Client: What are the target and the starting design, and how do they fit together?

Consultant: The target is the flagellar basal body rod protein FlgB from Bacillota: MSGLFSDTTLVALEKALDASGMRQKVIAHNIANVNTSGFKRSYVAFEEELQQALGRNRRLGLRRLDARHMGPARNLQEVQPQVKRDLSTSMRPDGNNVDIDLENTELAINSIMYNTAATRLNQKLQQLRYIINGGR

The starting binder is a nanobody, numbered sequentially along its chain: EVQLVESGGGLVQAGGSLRLSCAASGFTFSSRTMYWYRQAPGKEREWVAAIDSSGSTSYADSVKGRFTISRDNSKNTVYLQMNSLKPEDTAVYYCNVRLPEIFSQPQQYWGQGTQVTVSS

Predicted starting complex, target first:
Amino acid sequence: MSGLFSDTTLVALEKALDASGMRQKVIAHNIANVNTSGFKRSYVAFEEELQQALGRNRRLGLRRLDARHMGPARNLQEVQPQVKRDLSTSMRPDGNNVDIDLENTELAINSIMYNTAATRLNQKLQQLRYIINGGR
Amino acid sequence: EVQLVESGGGLVQAGGSLRLSCAASGFTFSSRTMYWYRQAPGKEREWVAAIDSSGSTSYADSVKGRFTISRDNSKNTVYLQMNSLKPEDTAVYYCNVRLPEIFSQPQQYWGQGTQVTVSS
Repeated sequence: MSGLFSDTTLVALEKALDASGMRQKVIAHNIANVNTSGFKRSYVAFEEELQQALGRNRRLGLRRLDARHMGPARNLQEVQPQVKRDLSTSMRPDGNNVDIDLENTELAINSIMYNTAATRLNQKLQQLRYIINGGR
Repeated sequence: EVQLVESGGGLVQAGGSLRLSCAASGFTFSSRTMYWYRQAPGKEREWVAAIDSSGSTSYADSVKGRFTISRDNSKNTVYLQMNSLKPEDTAVYYCNVRLPEIFSQPQQYWGQGTQVTVSS
């Protein structure tokens, strides 16, 4: 039991890969239901919660959260990808809110995000073998 | 920057026709589902029609057979041909697109709207 899960970057990359795997299934399910009356698409909520656990003010800008980022980042291990249903107002009279072009784009973006995370994970593992110049 | 600009609205008598246009920019138009919505005074905005990137169309029951949505990918423009207009079609008509966001749910974008008034 070395300290593998003490490396914040490795934990974040593992969780990103888990979220991407889950997201692929959810998107495929949405696409399969593009013609199902009453169907509401689902999505995976992950990246915003991950950024909050890492203490970042990403898409919220400089709102009232600035004074609170002194809290611990312990929430990183507790951040899990969550499947949520999009209950927004129906775009069609039958209640279905699937946008096929959007879902296909989300699938493509998810593939890029997965490959990026996998590449970064491999790079991080190789870095553990190197002597770090000037680093402490 | 995403921009949607509607045009073609106006005043028309019942039974008449209008053709609305929505010029789009700031995204890859040919790969997106485009939508028309409308909002009558005092009412909630309601969906009217959609056309996806393959040209497949769908319509609200209230406009089926009277309205035709179409697109011209070479002009980045979506159209709504409105025939047999009725006074209840009076509304501001909006063009809409949904685009993905890397770290959140997709975002909707709206045009400024174009007024359609159908007199009896």

Its CDR1 and CDR2 hydrogen-bond to the target's D99, D101 and T105, while framework W47 rests against the target's M91–P93 loop. CDR3 lies along the helix bearing target L102 and I109 and reaches target Y43 and E47. Every structure and change in binding here is computed, and none is measured.

Client: What happens with Y35H and L99F together?

Consultant: This mutant underperforms badly in silico. In CDR1, Y35 lies against target M91 and hydrogen-bonds to target D99, while CDR3's L99 only grazes target L102. The mutant has no reliable pose. Histidine may be too short to replace the tyrosine, but either substitution could be responsible.

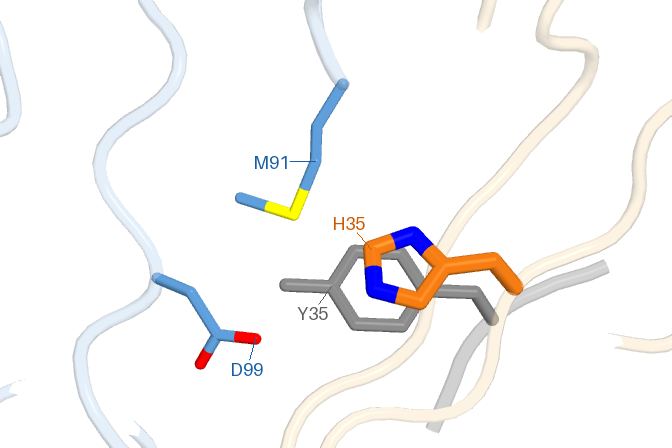
Y35H beside target M91 and D99, with the old side chain gray, the new one orange and target residues blue. These views use one predicted model apiece and draw its polar contacts as dashes; only those that persist from model to model count as bonds in the text.

Client: And Y59W, in CDR2?

Consultant: Predicted affinity holds steady. Both rings merely skim target P93, so the larger one finds nothing more to grip. The starting design remains the baseline.

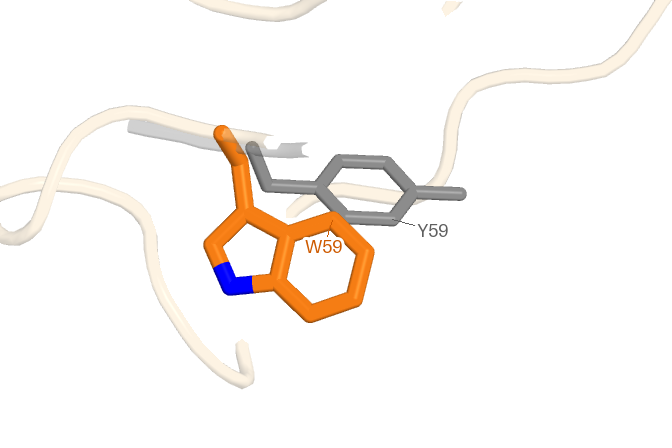
Y59W, with no target residue near enough to draw.

Client: What does R98P do in CDR3?

Consultant: It performs about the same in silico and is not kept. The arginine leans on target M91, whereas proline just brushes target D99 and L102. Binder W47 loses its hydrogen bond to the M91 backbone and binder Q105 gains one to target R41, so the changes may cancel.

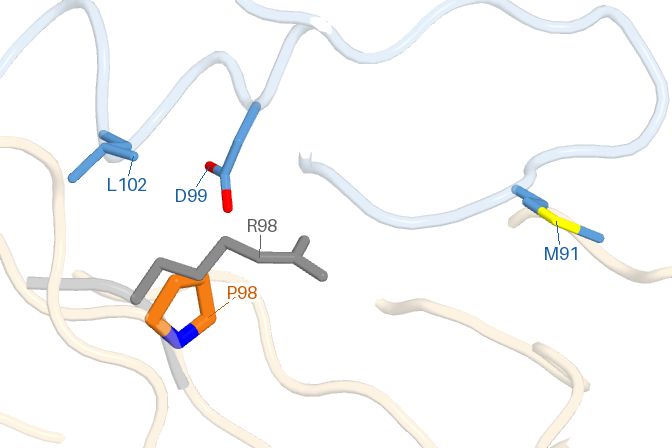
R98P with target M91, D99 and L102.

Client: How about F103E, further along CDR3?

Consultant: Predicted affinity rises, making this the new baseline. The phenylalanine rests against target E47 and M113. With glutamate the pose shifts: it forms a salt bridge with target R23, lies along A45 to E47, and hydrogen-bonds to the backbone of F46 and E47. Binder I102 also settles against target R23, I109 and N110. These gains appear to outweigh having target E47's negative charge nearby.

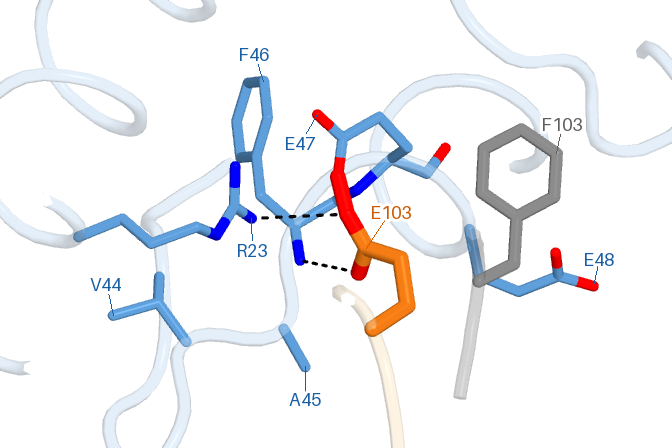
F103E with target R23 and V44 to E48, the old binder laid onto the new pose.

Client: What about P100I?

Consultant: Predicted affinity falls steeply. This CDR3 proline sits against L102, T105, E106 and I109 on the target helix, and isoleucine keeps only L102 and E106. Binder I102 loses its hold on target R23, I109 and N110, while binder E103 gains a backbone hydrogen bond at target E48 but also nears its like charge. Proline's rigid ring probably shapes the loop for its neighbours.

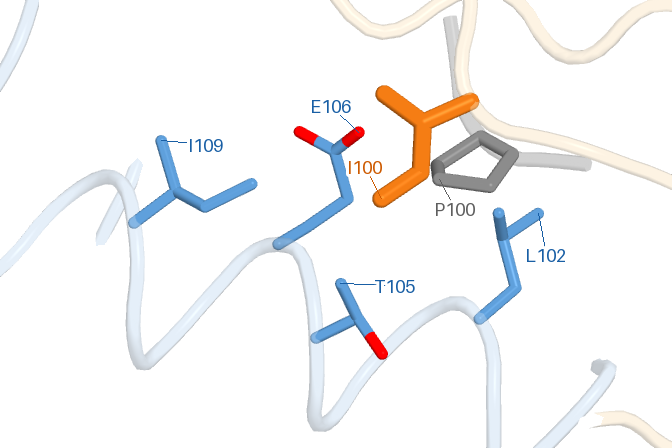
P100I with target L102, T105, E106 and I109.

Client: Suppose R32G is combined with E103R?

Consultant: The mutant underperforms by a wide margin in silico, with no dependable pose. Glycine removes the CDR1 side chain that hydrogen-bonds to target T105. Arginine at 103 puts a positive charge where glutamate pairs with target R23. Either could be costly, and this pair cannot separate them.

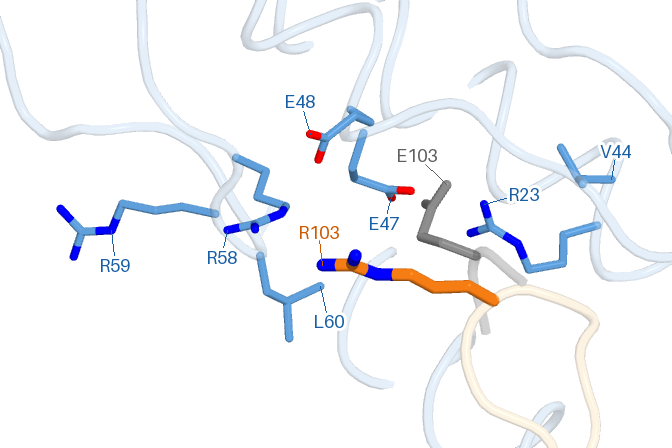
E103R laid onto the earlier design's pose, with target residues including R23, V44, E47 and E48.

Client: And E103F with Q105P?

Consultant: Predicted affinity falls. Phenylalanine returns to target E47 and M113, giving up the salt bridge and backbone hydrogen bonds, and binder I102 leaves target R23, N110 and M113. Proline at 105 keeps the glutamine's contact with target Y43 but not D86. The earlier comparison at 103 suggests the glutamate is missed, though proline's share is unknown.

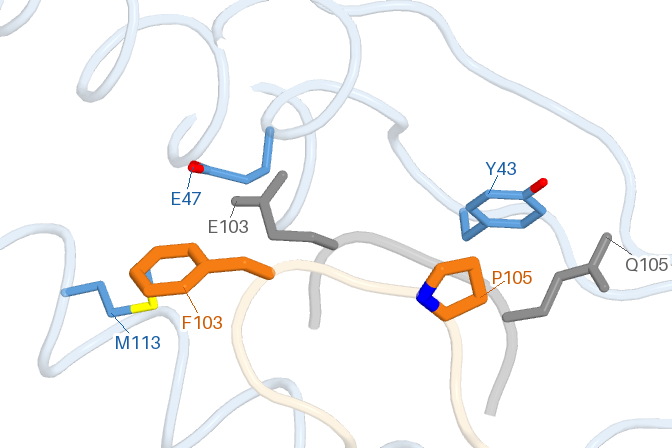
E103F and Q105P with target Y43, E47 and M113, the old binder laid onto the new pose.

Client: What do E101R and S104R do in CDR3?

Consultant: Together they outperform the baseline in silico, and both are carried forward. S104 hardly reaches target Y43, but R104 forms a salt bridge with target E48. Position 101 only skims target E106 with either residue, although reversing its charge may suit that acidic neighbourhood. Binder I102 gains a backbone hydrogen bond to target E106 and binder E103 nestles against target R23, while binder P100 leaves target I109 and binder I102 leaves target M113. The new salt bridge is a plausible cause, but neither substitution is tested alone.

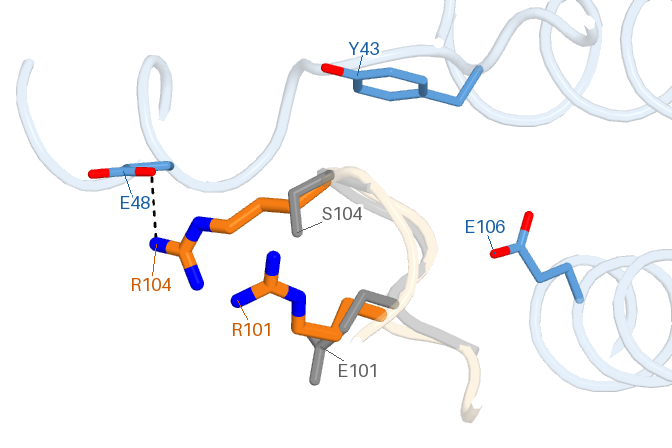
S104R and E101R with target Y43, E48 and E106.

Client: How does R98I with L99M fare?

Consultant: Predicted affinity is essentially unchanged, so the baseline stays. Position 98 trades target M91 for L102, and position 99 still only grazes L102. Binder Y35 loses its contact with M91, while binder R32 gains a hydrogen bond to the backbone of target D101. It looks like an even exchange.

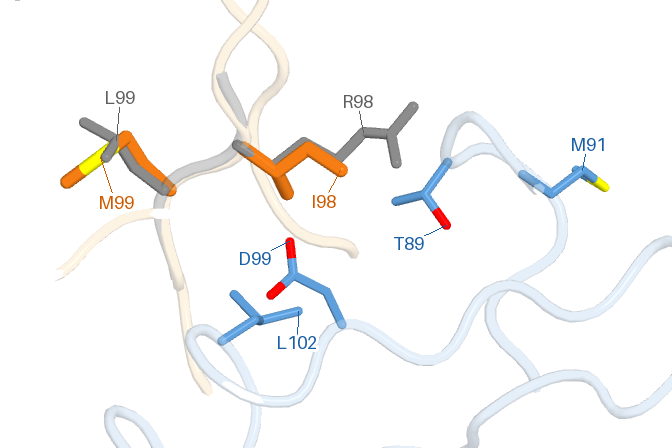
R98I and L99M with target T89, M91, D99 and L102.

Client: And R98F alone?

Consultant: It underperforms in silico and is dropped. Phenylalanine lies against target M91 just as arginine does, and binder E103 fits less closely against target R23. The contacts do not explain the result well, given that proline and isoleucine seem tolerated here.

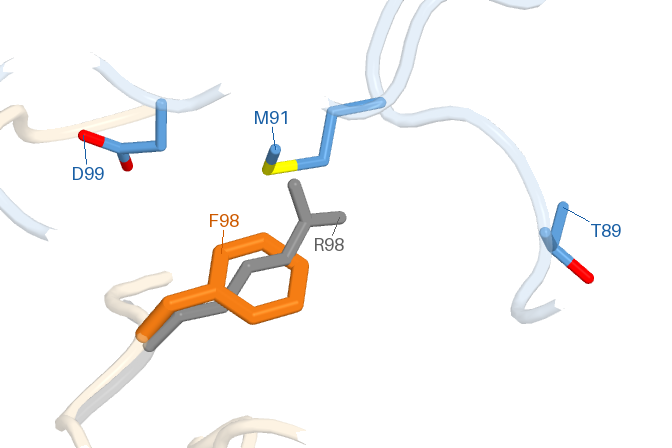
R98F with target T89, M91 and D99.

Client: What does E103W give?

Consultant: A fall in predicted affinity. Like phenylalanine, tryptophan lies against target E47 and M113, without the R23 salt bridge or the backbone hydrogen bonds. Binder I102 loses target R23 and its hydrogen bond to E106. New contacts from binder P100 to target I109 and binder Q105 to target R41 apparently cannot compensate.

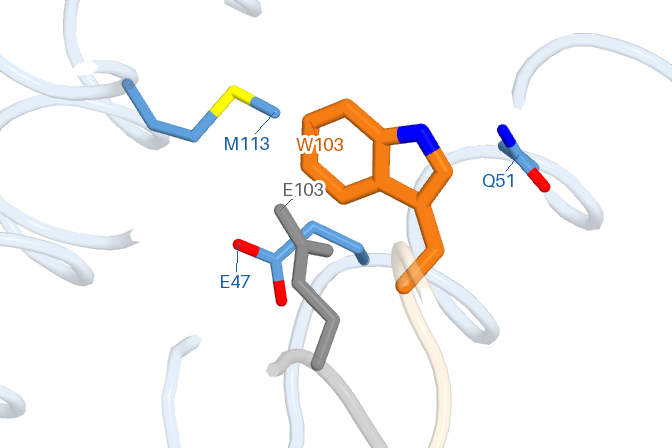
E103W with target E47, Q51 and M113, the old binder laid onto the new pose.

Client: What about P100A plus E103L?

Consultant: This pair also underperforms in silico. Alanine keeps target T105 and E106 but loses L102. Leucine goes to target E47 and M113, forfeiting the glutamate's polar bonds. Binder R32 lets go of target T105, and binder I102 of target R23. That fits the pattern for hydrophobic residues at 103, but the blame cannot be divided.

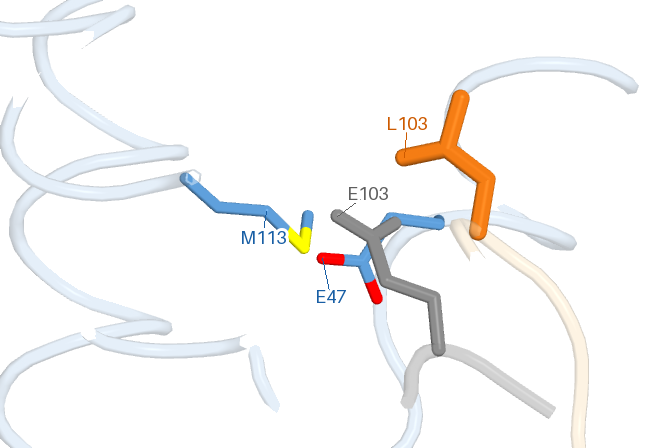
E103L with target E47 and M113, the old binder laid onto the new pose.

Client: And R98F together with P100R?

Consultant: Predicted affinity falls sharply. Phenylalanine now leaves target M91 and only brushes D99 and L102. Arginine at 100 touches target I109 in place of L102, T105 and E106, and binder I102 loses target R23, I109 and its hydrogen bond to E106. R98F alone costs less, so replacing the proline probably deepens the loss.

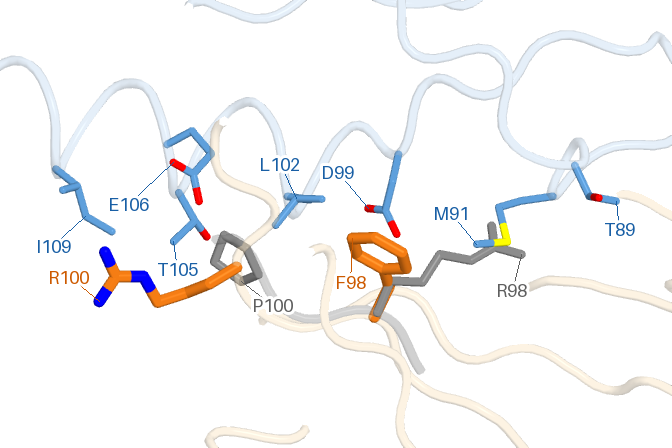
P100R and R98F with target residues including M91, L102, T105, E106 and I109.

Client: What does S31N do in CDR1?

Consultant: In silico it is level with the baseline, which stays. Serine and asparagine both sit at the fringe, scarcely reaching target D101. Binder R32 gains a hydrogen bond to that residue's backbone, to no evident benefit.

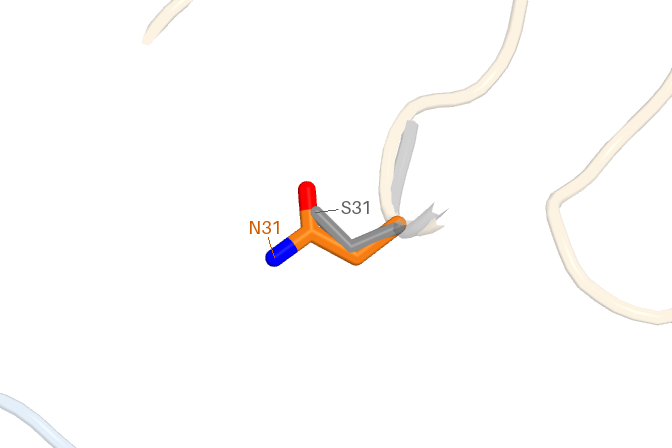
S31N, with no target residue close enough to show.

Client: And T33I, in the same loop?

Consultant: Predicted affinity falls a long way. The threonine hydrogen-bonds to target D99 and D101, and its backbone also bonds to D101. No trustworthy pose emerges with isoleucine. It likely removes a needed hydroxyl and sets a greasy group against the aspartates.

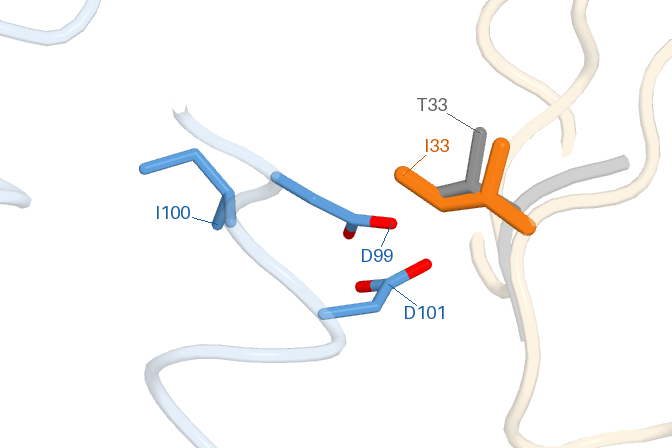
T33I with target D99, I100 and D101.

Client: How does Y35L do?

Consultant: It underperforms severely in silico, again without a credible pose. Tyrosine offers a ring to target M91 and a hydroxyl to target D99, and leucine has neither that reach nor a hydrogen-bonding group. This substitution isolates the position, and it suggests that the shorter histidine could account for the earlier loss with Y35H and L99F.

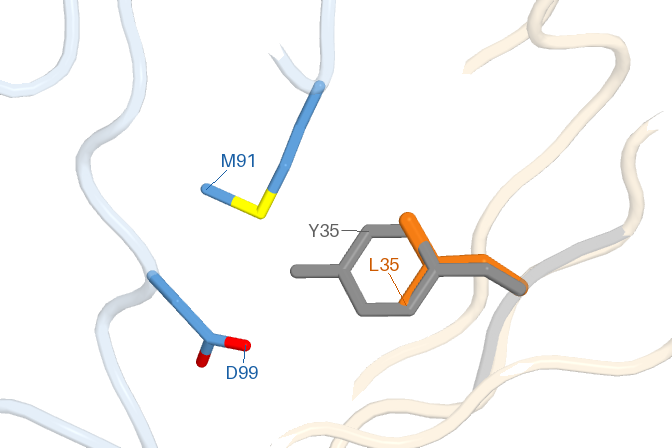
Y35L laid onto the earlier design's pose, with target M91 and D99.

Client: Which design is best overall?

Consultant: The one carrying E101R, F103E and S104R: EVQLVESGGGLVQAGGSLRLSCAASGFTFSSRTMYWYRQAPGKEREWVAAIDSSGSTSYADSVKGRFTISRDNSKNTVYLQMNSLKPEDTAVYYCNVRLPRIERQPQQYWGQGTQVTVSS

It outperforms the starting design in silico, and its modelled interface is moderately confident.

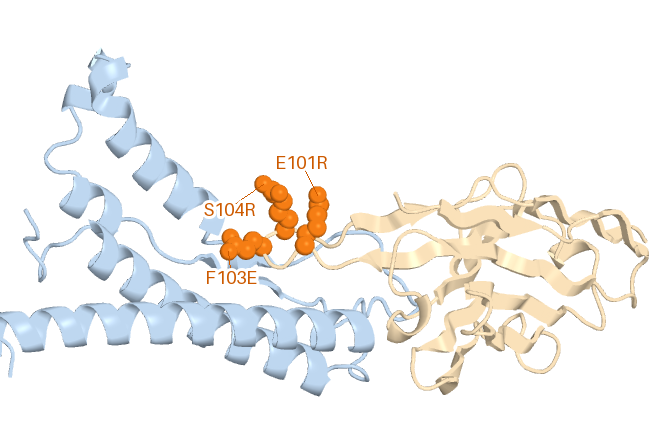
The final complex, with the target pale blue, the binder pale orange and side chains that differ from the start as orange spheres.

Client: So what does this target want from a binder?

Consultant: The predictions favor hydroxyl-bearing side chains facing the target's D99 and D101: threonine at binder position 33 and tyrosine at 35, whose ring also covers target M91. Binder R32, W47 and S53 contribute contacts around them, though none is tested alone.

In CDR3, they favor proline at 100 against the target helix, with I102 reaching target R23, I109 and N110. Position 103 does best as glutamate, pairing with target R23 and the backbone of F46 and E47. Arginines at 101 and 104 are favored as a pair, with 104 meeting target E48.

The predictions argue against aliphatic replacements at 33 or 35, larger residues at 100, hydrophobic ones at 103 and phenylalanine at 98. The substitutions tried at fringe positions 31 and 59 make little predicted difference.